# Substitutions in an antibody Fv against a Bacillota PH domain-containing protein

The target was a PH domain-containing protein from Bacillota: MNEKIELLKKIRISADKNYISDLRNNIVFTYVQVNKILFFSIDDYSLDEWNNAIKYINQKDLSFNTKKEAKKYLYILMFIKARLNDL

The starting Fv, numbered sequentially along each chain, was: VH: QVQLVESGGGVVRPGRSLRLSCAASGFTFSNNGMNWVRQAPGKGLEWVAYIRYDGSQKYYRDSVKGRFTISRDDSKNTLYLQMNSLRTEDTAVYYCARGKPYLETFSSGFDRIDVWGLGTTVTVSS VL: DIVMTQSPLSLSVTPGEPASISCRSSQSLLYDNKGNEVDWYLQKPGHSPQLLIYLFIFLDSGVPDRFSGSGSGTEYTLKISRVEAEDVGVYYCMQQTEFPYTFGQGTKLEIK

Modelled complex:
């Protein structure tokens, strides 16, 4: 089962990127693209998928105990990446 | 346990100077941007100045540019506001306010004002 | 400068009833290179302001979940699902999307 990367694929599509690896480096995101994450259904993905997406994008070994906390962190992480690209 | 304690307020005549200090404790001061916010008697809140966590950027409201200087001394966990050429419209309670990073895992320069001091009163009158 | 306009400026609420405060910005706070960084503060009588909500939607730590935030573009709303006596004070919205940061005029909330 390839569910481990389905959330990353959705993030990639929402950010209009060609590759999942585009979600890491200093790639430009718009705040409109980042705000789409707020509307993702928490229940469409497992807690492991939420945590794996965060670990992939942040490149740090960080995990959350609930999907709600994970989604909030992912949104804020992507928000900061959009702001840092403006610097 | 996070605390911000302002000092240096007082009564001065127009054209004089004051230096405000804000002693910080209970958190890692060098990870946080810092703000001054003021409130004139019976009025609303007015942002005055911001300094980035690393001191690399400073911003001011237009009415204080050229007269006020925000600075920080991370070795003393202290924020400062040097106020020169004071005017009667500068009369207010001045709050020191912490910018808490959106994510605990790193200082990004993006933060929210979360903790405020008790304020120090500046009165400018002739 | 971005002007933040609050409505109403004064609100009198029966305990246990809901309250809603709106804040309108003079220009959109959400576009490709800027996020809608709107915060809500409560200043209780005789106290310093305290943060309730940041990034227009997230509760600060320790804030009761009867508070909620919403908004988009130019319109932002703070809601209290059931007002309690401890909620009295002046509520301010603030934008930090752009410098200078700007506050709304404040909304005084009182209990009937």
């Amino acid at each position: 089962m390839n569910e481990k990367i389905e959330l990353l694929k959705k993030i990639r599509i929402s950010a209009d990127k060609n590759y999942i690896s585009d979600l890491r480096n200093n790639i430009v995101f718009t705040y409109v693209q980042v705000n789409k994450i707020l509307f993702f259904s928490i229940d469409d993905y497992s807690l492991d998928e939420w945590n794996n997406a965060i670990k992939y994008i942040n490149q740090k070994d960080l995990s959350f105990n609930t999907k709600k906390e994970a989604k909030k962190y992912l949104y804020i992480l992507m928000f900061i990446k959009a702001r840092l690209n403006d610097l | 346990q996070v605390q911000l304690v302002e000092s240096g307020g007082g009564v001065v005549r127009p054209g004089r100077s004051l230096r405000l200090s804000c002693a910080a404790s209970g958190f890692t001061f060098s990870n946080n941007g810092m703000n001054w916010v003021r409130q004139a008697p019976g009025k609303g809140l007015e942002w005055v100045a911001y300094i980035r966590y690393d001191g690399s950027q400073k911003y001011y409201r237009d009415s204080v540019k050229g007269r006020f200087t925000i600075s920080r001394d991370d070795s003393k966990n202290t924020l400062y506001l040097q106020m020169n050429s004071l005017r009667t419209e500068d009369t207010a309670v001045y709050y020191c306010a912490r910018g808490k990073p959106y994510l605990e895992t790193f200082s990004s320069g993006f933060d929210r004002i979360d903790v405020w001091g008790l304020g120090t009163t500046v009165t400018v009158s002739s | 400068d971005i002007v933040m306009t609050q409505s109403p400026l004064s609100l009198s609420v029966t305990p246990g009833e809901p309250a809603s405060i709106s804040c309108r910005s003079s220009q959109s706070l959400l576009y490709d290179n800027k996020g809608n960084e709107v915060d809500w503060y409560l200043q209780k009588p005789g106290h310093s302001p305290q943060l309730l909500i940041y990034l227009f939607i997230f509760l600060d730590s320790g804030v009761p979940d009867r508070f909620s935030g919403s908004g988009s573009g130019t319109e932002y709303t703070l809601k209290i699902s059931r007002v309690e006596a401890e909620d009295v004070g002046v509520y301010y919205c603030m934008q930090q999307t752009e410098f200078p940061y700007t506050f709304g005029q404040g909304t005084k909330l009182e209990i009937k």

All structures and binding effects here were computed by a model, so experiments might show something different.

## Light-chain G35A

Gly35 in CDR-L1 only grazed target Tyr31 and Phe79. Replacing it with alanine left predicted affinity about the same. The added methyl group packed against both rings without evident benefit, and the starting design remained the running best.

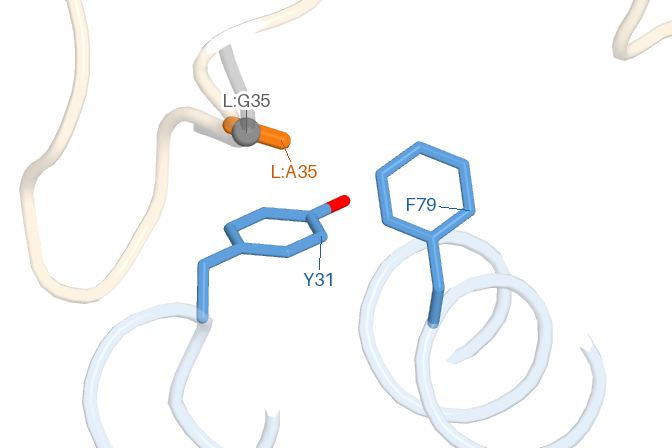
Light-chain G35A beside target Tyr31 and Phe79, with the old side chain in gray, the new one in orange and target residues in blue. Dashes in these pictures mark polar contacts in a single prediction; the discussion ignores those that don't recur across predictions.

## Light-chain F58M

Phe58 in CDR-L2 lay against target Lys72, Tyr75 and Ile76. Methionine was expected to neither help nor hurt, and was not kept. It covered the same three residues, suggesting that an aromatic ring was not essential. Target Lys72 also traded its hydrogen bond with light-chain Tyr54 for one with the backbone of light-chain Leu59.

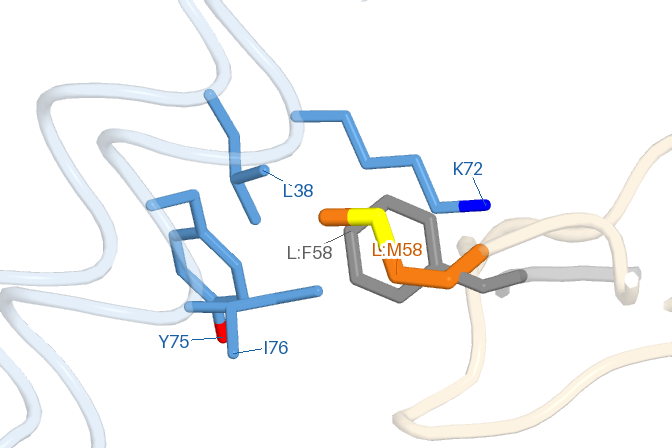
Light-chain F58M with target Leu38, Lys72, Tyr75 and Ile76.

## Heavy-chain T105D

Thr105 in CDR-H3 made only marginal contact with target Tyr73. Aspartate was predicted to stabilize the complex, and this mutant became the running best. Asp105 formed a salt bridge with target Lys60, and both hydrogen-bonded to and packed against Tyr73. The gain probably came from placing a carboxylate where a positive charge and a hydrogen-bond donor were within reach together.

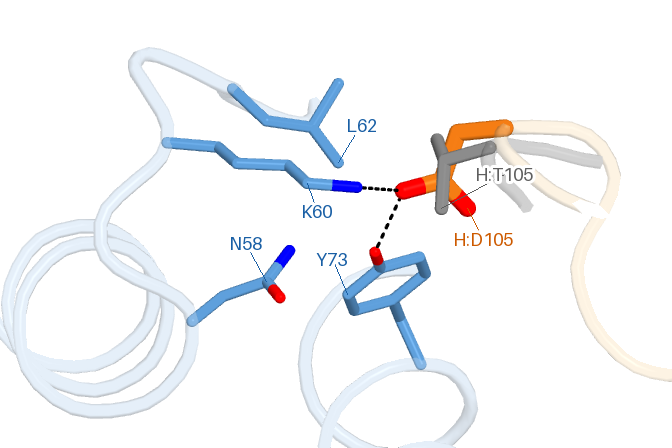
Heavy-chain T105D with target Asn58, Lys60, Leu62 and Tyr73.

## Light-chain Y31T

Light-chain Tyr31 in CDR-L1 brushed the target's own Tyr31 and Val32. Predicted affinity increased with threonine, so Y31T joined T105D in the running best.

Thr31 itself still hardly reached the target. Elsewhere, light-chain Leu30 gained contact with target Val32, and heavy-chain Phe110 gained target Phe79 while losing Leu84. The benefit may therefore have been indirect, with a smaller polar residue letting CDR-L1 settle differently.

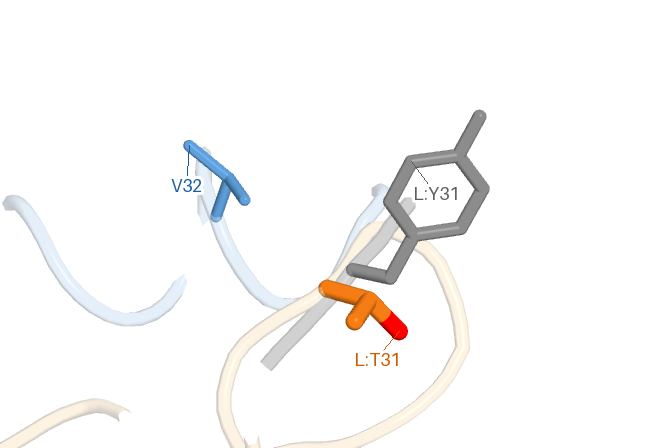
Light-chain Y31T near target Val32.

## Light-chain I57V

Ile57 in CDR-L2 rested on target Leu38. Shortening it to valine made no appreciable difference to predicted binding, so isoleucine stayed. Valine still reached Leu38, which suggested that the extra carbon contributed little.

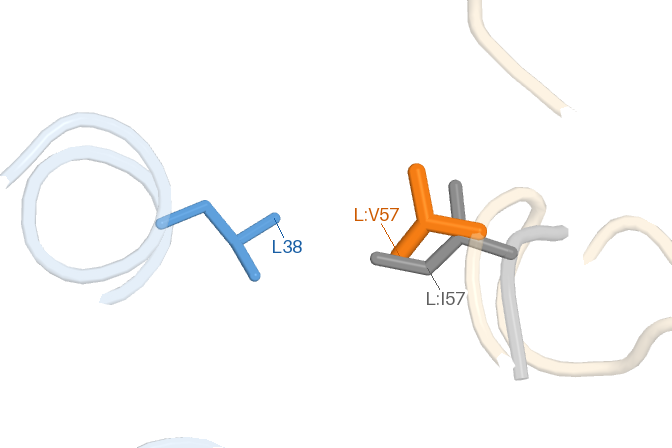
Light-chain I57V beside target Leu38.

## Heavy-chain F106L

In the running best, Phe106 in CDR-H3 skimmed target Asn58, Lys60 and Tyr73. The leucine mutant was predicted to bind about as well and was not carried forward. Leu106 packed against target Ile80 instead, perhaps exchanging one modest contribution for another.

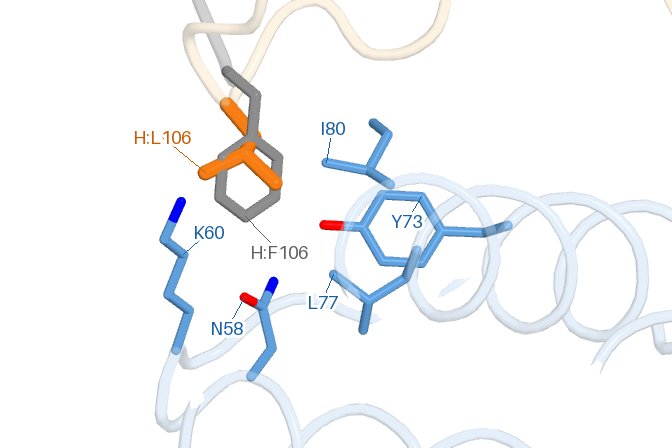
Heavy-chain F106L among target Asn58, Lys60, Tyr73, Leu77 and Ile80.

## Light-chain E37D

Glu37 in CDR-L1 lay against target Phe79. With aspartate, the modelled stability of the complex was essentially unchanged, and glutamate was retained.

Asp37 formed a salt bridge with target Arg83, which also gained a hydrogen bond to the backbone of light-chain Gln96. Heavy-chain Tyr102 picked up target Ile80, while heavy-chain Phe110 exchanged target Phe79 for Leu84. Reduced packing on Phe79 may have offset the new polar contacts.

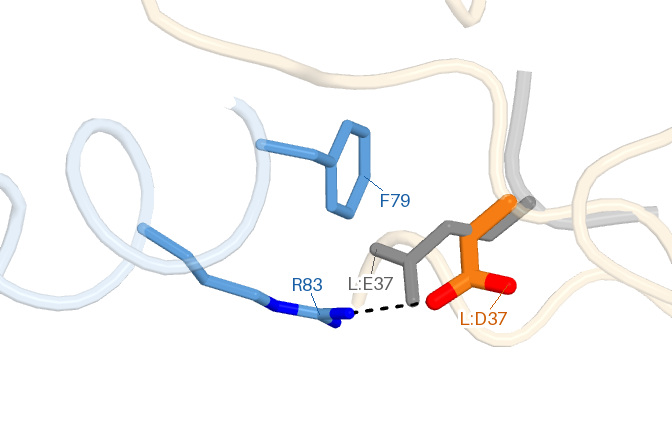
Light-chain E37D with target Phe79 and Arg83.

## Light-chain K34D

Lys34 in CDR-L1 had only glancing contact with target Tyr31. Reversing its charge with aspartate was predicted to be neutral, leaving the running best in place. Asp34 was just as peripheral and found no new partner.

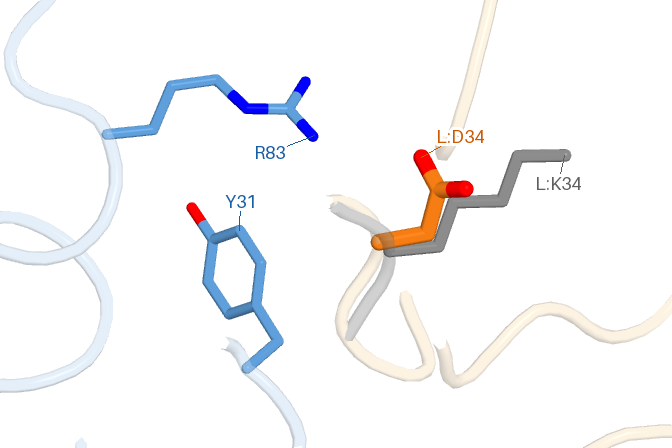
Light-chain K34D near target Tyr31 and Arg83.

## Light-chain K34E

The same lysine, at the edge of target Tyr31, was next replaced with glutamate. Predicted affinity held steady, and lysine stayed. The longer acid also only grazed Tyr31, so charge at this position appeared to matter little.

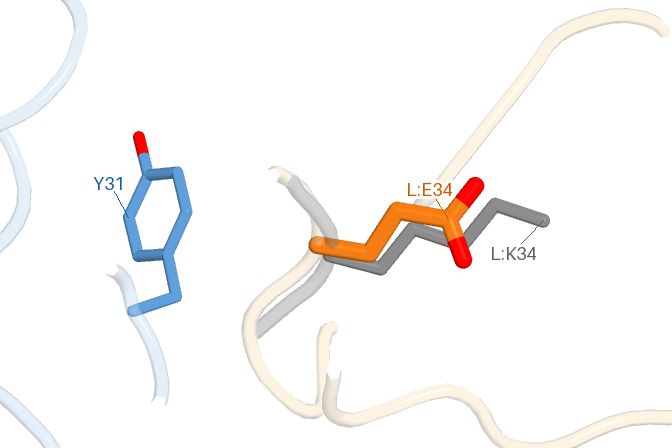
Light-chain K34E near target Tyr31.

## Light-chain F99Y

Phe99 in CDR-L3 had no persistent contact with the target. Tyrosine was expected to make no real difference and was not adopted. Heavy-chain Phe106 gained contact with target Leu84, but Tyr99 remained unengaged, presumably too distant for its hydroxyl to be useful.

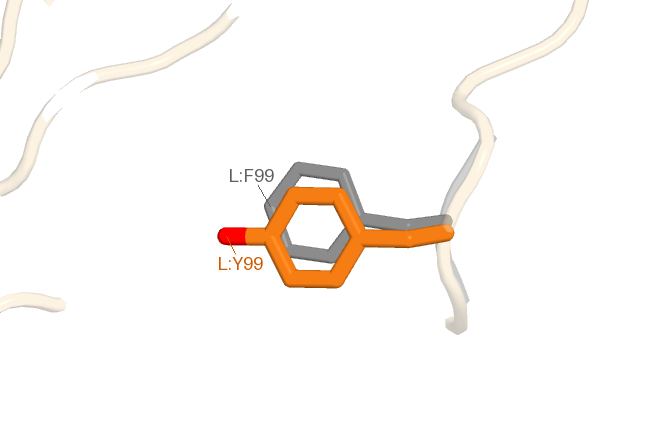
Light-chain F99Y, with no target residue close enough to be drawn.

## Heavy-chain S108R

Ser108 in CDR-H3 sat loosely beside target Ile80, Asp86 and Leu87. Arginine neither raised nor lowered predicted affinity appreciably, so serine remained. Despite the nearby Asp86, Arg108 made no lasting target contact and may have faced the solvent. Heavy-chain Phe110 again swapped target Phe79 for Leu84.

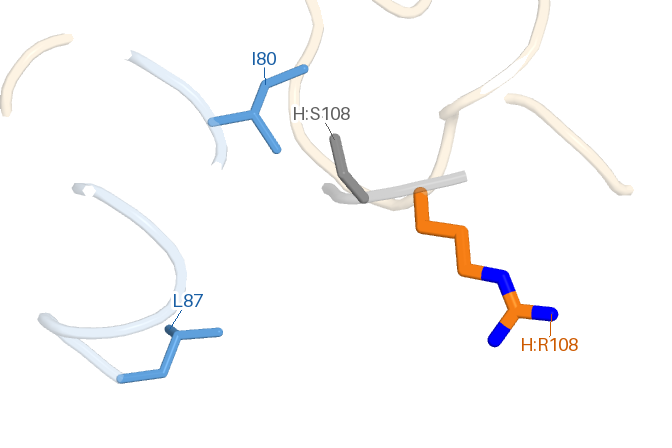
Heavy-chain S108R near target Ile80 and Leu87.

## Light-chain D32E

Asp32 in CDR-L1 packed against target Thr30 and shared a backbone-to-backbone hydrogen bond with target Tyr31. The glutamate mutant was level with the running best in predicted binding and was set aside. Both contacts survived, probably because a main-chain bond depends little on side-chain length.

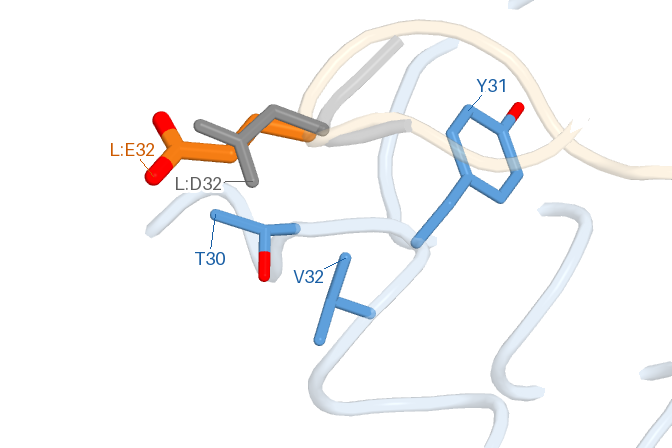
Light-chain D32E with target Thr30, Tyr31 and Val32.

## Light-chain F58W

Phe58, lying on target Lys72, Tyr75 and Ile76, was enlarged to tryptophan. The complex was predicted to be about equally stable, and phenylalanine stayed. Trp58 kept Lys72 and Tyr75 and reached target Leu38, but gave up Ile76. The larger ring seemed to shift the packing without improving it.

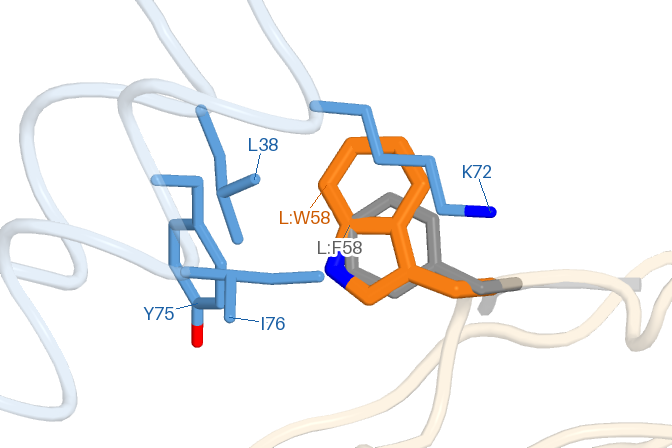
Light-chain F58W with target Leu38, Lys72, Tyr75 and Ile76.

## Light-chain T31V

Light-chain Thr31, which lightly touched target Tyr31 and Val32, was changed to the similarly shaped valine. The substitution was expected to hurt binding, so threonine was kept.

Val31 made the same faint contacts, while heavy-chain Phe110 lost target Phe79. That loss also occurred in neutral mutants, so the contacts alone did not explain the result. Since valine has a methyl in place of threonine's hydroxyl, polarity probably mattered here as well as size.

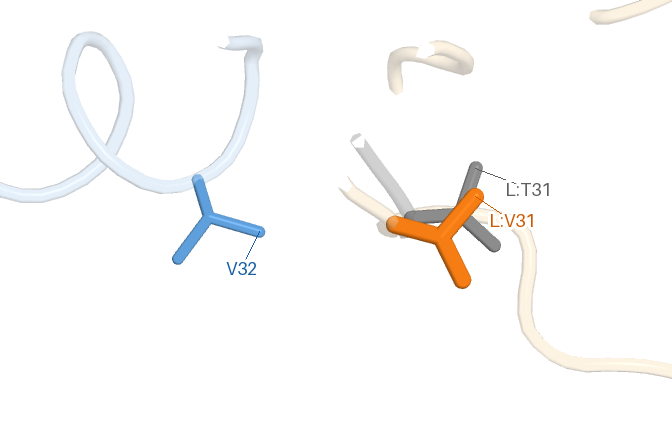
Light-chain T31V near target Val32.

## Light-chain G35N

Gly35, just within reach of target Tyr31 and Phe79, was replaced with asparagine. Predicted affinity decreased, and the running best stood.

The new side chain packed against both rings and hydrogen-bonded to target Asn35 and Tyr75. However, light-chain Asp32 lost its backbone bond to target Tyr31, and heavy-chain Phe110 traded target Phe79 for Leu84. Accommodating asparagine may have displaced the loop at a cost greater than its new bonds repaid.

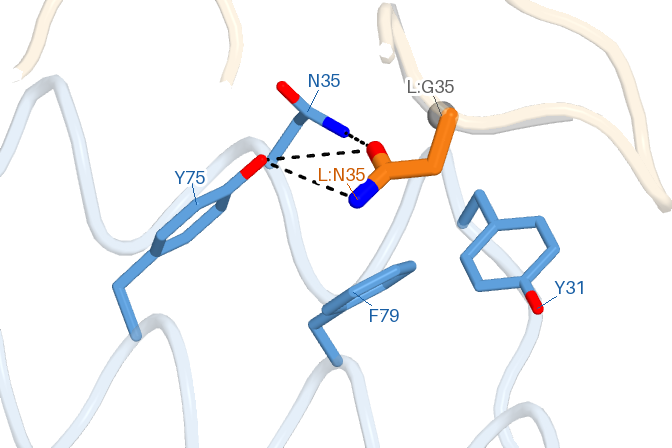
Light-chain G35N among target Tyr31, Asn35, Tyr75 and Phe79.

## Light-chain G35K

Lysine then replaced the same glycine beside target Tyr31 and Phe79. It was predicted to destabilize the complex and was not kept.

Lys35 packed against target Tyr31, Tyr75 and Phe79 and hydrogen-bonded to target Asn35 and Tyr75, while heavy-chain Phe110 lost target Ile80. Because alanine was tolerated, the likely problem for both asparagine and lysine was crowding or the cost of burying a polar group.

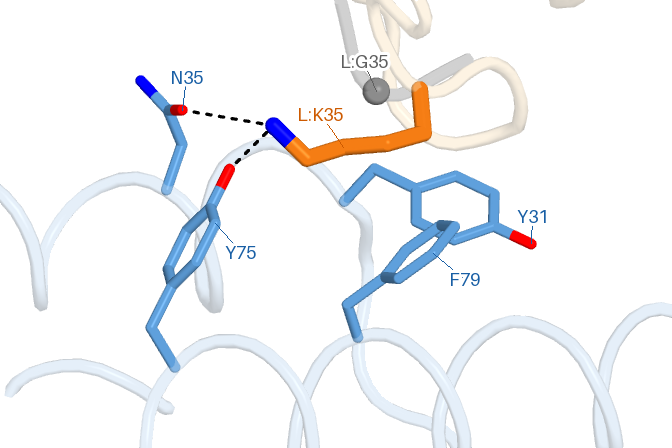
Light-chain G35K among target Tyr31, Asn35, Tyr75 and Phe79.

## The overall best: heavy-chain T105D with light-chain Y31T

The top-ranked design carried these two substitutions: VH: QVQLVESGGGVVRPGRSLRLSCAASGFTFSNNGMNWVRQAPGKGLEWVAYIRYDGSQKYYRDSVKGRFTISRDDSKNTLYLQMNSLRTEDTAVYYCARGKPYLEDFSSGFDRIDVWGLGTTVTVSS VL: DIVMTQSPLSLSVTPGEPASISCRSSQSLLTDNKGNEVDWYLQKPGHSPQLLIYLFIFLDSGVPDRFSGSGSGTEYTLKISRVEAEDVGVYYCMQQTEFPYTFGQGTKLEIK

It was predicted to bind far better than the starting design, with moderate confidence in the modelled interface.

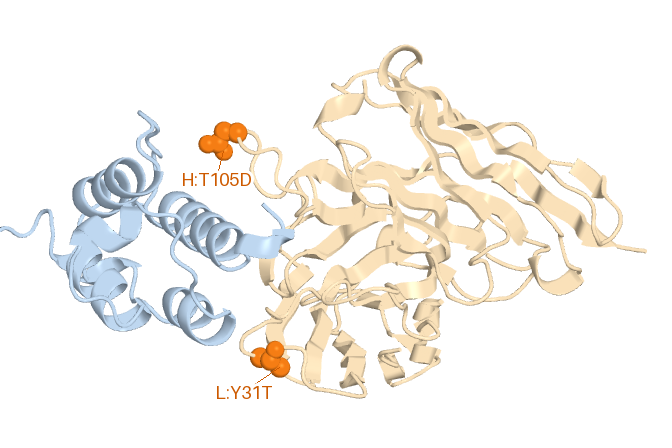
The whole final complex, with the target in pale blue, the binder in pale orange and the side chains from heavy-chain T105D and light-chain Y31T as orange spheres.

## What the predictions favored against this target

The predictions favored hydrophobic and aromatic side chains over the target's helical surface. Heavy-chain Tyr102, Leu103 and Phe110 together covered target Tyr73, Ile76, Leu77, Phe79, Ile80 and Arg83. Light-chain Leu55, Phe56, Ile57 and Phe58 covered target Leu38, Lys72, Tyr75, Ile76 and Phe79, with other nonpolar residues tolerated at positions 57 and 58.

Polar contacts complemented this packing. Aspartate was favored at heavy-chain 105, where it hydrogen-bonded to target Tyr73, although its link to target Lys60 appeared as a backbone hydrogen bond in the final model. Heavy-chain Arg52 bonded to the backbone of target Asp86, and light-chain Tyr54 to target Lys72.

In CDR-L1, the favored arrangement had Leu30 against target Tyr31, Val32 and Asn35, a small polar threonine at position 31, and the backbone of residue 32 bonded to target Tyr31. Glycine or alanine suited light-chain 35. The substitutions to avoid were valine at light-chain 31 and asparagine or lysine at light-chain 35, where extra contacts came with lower predicted affinity.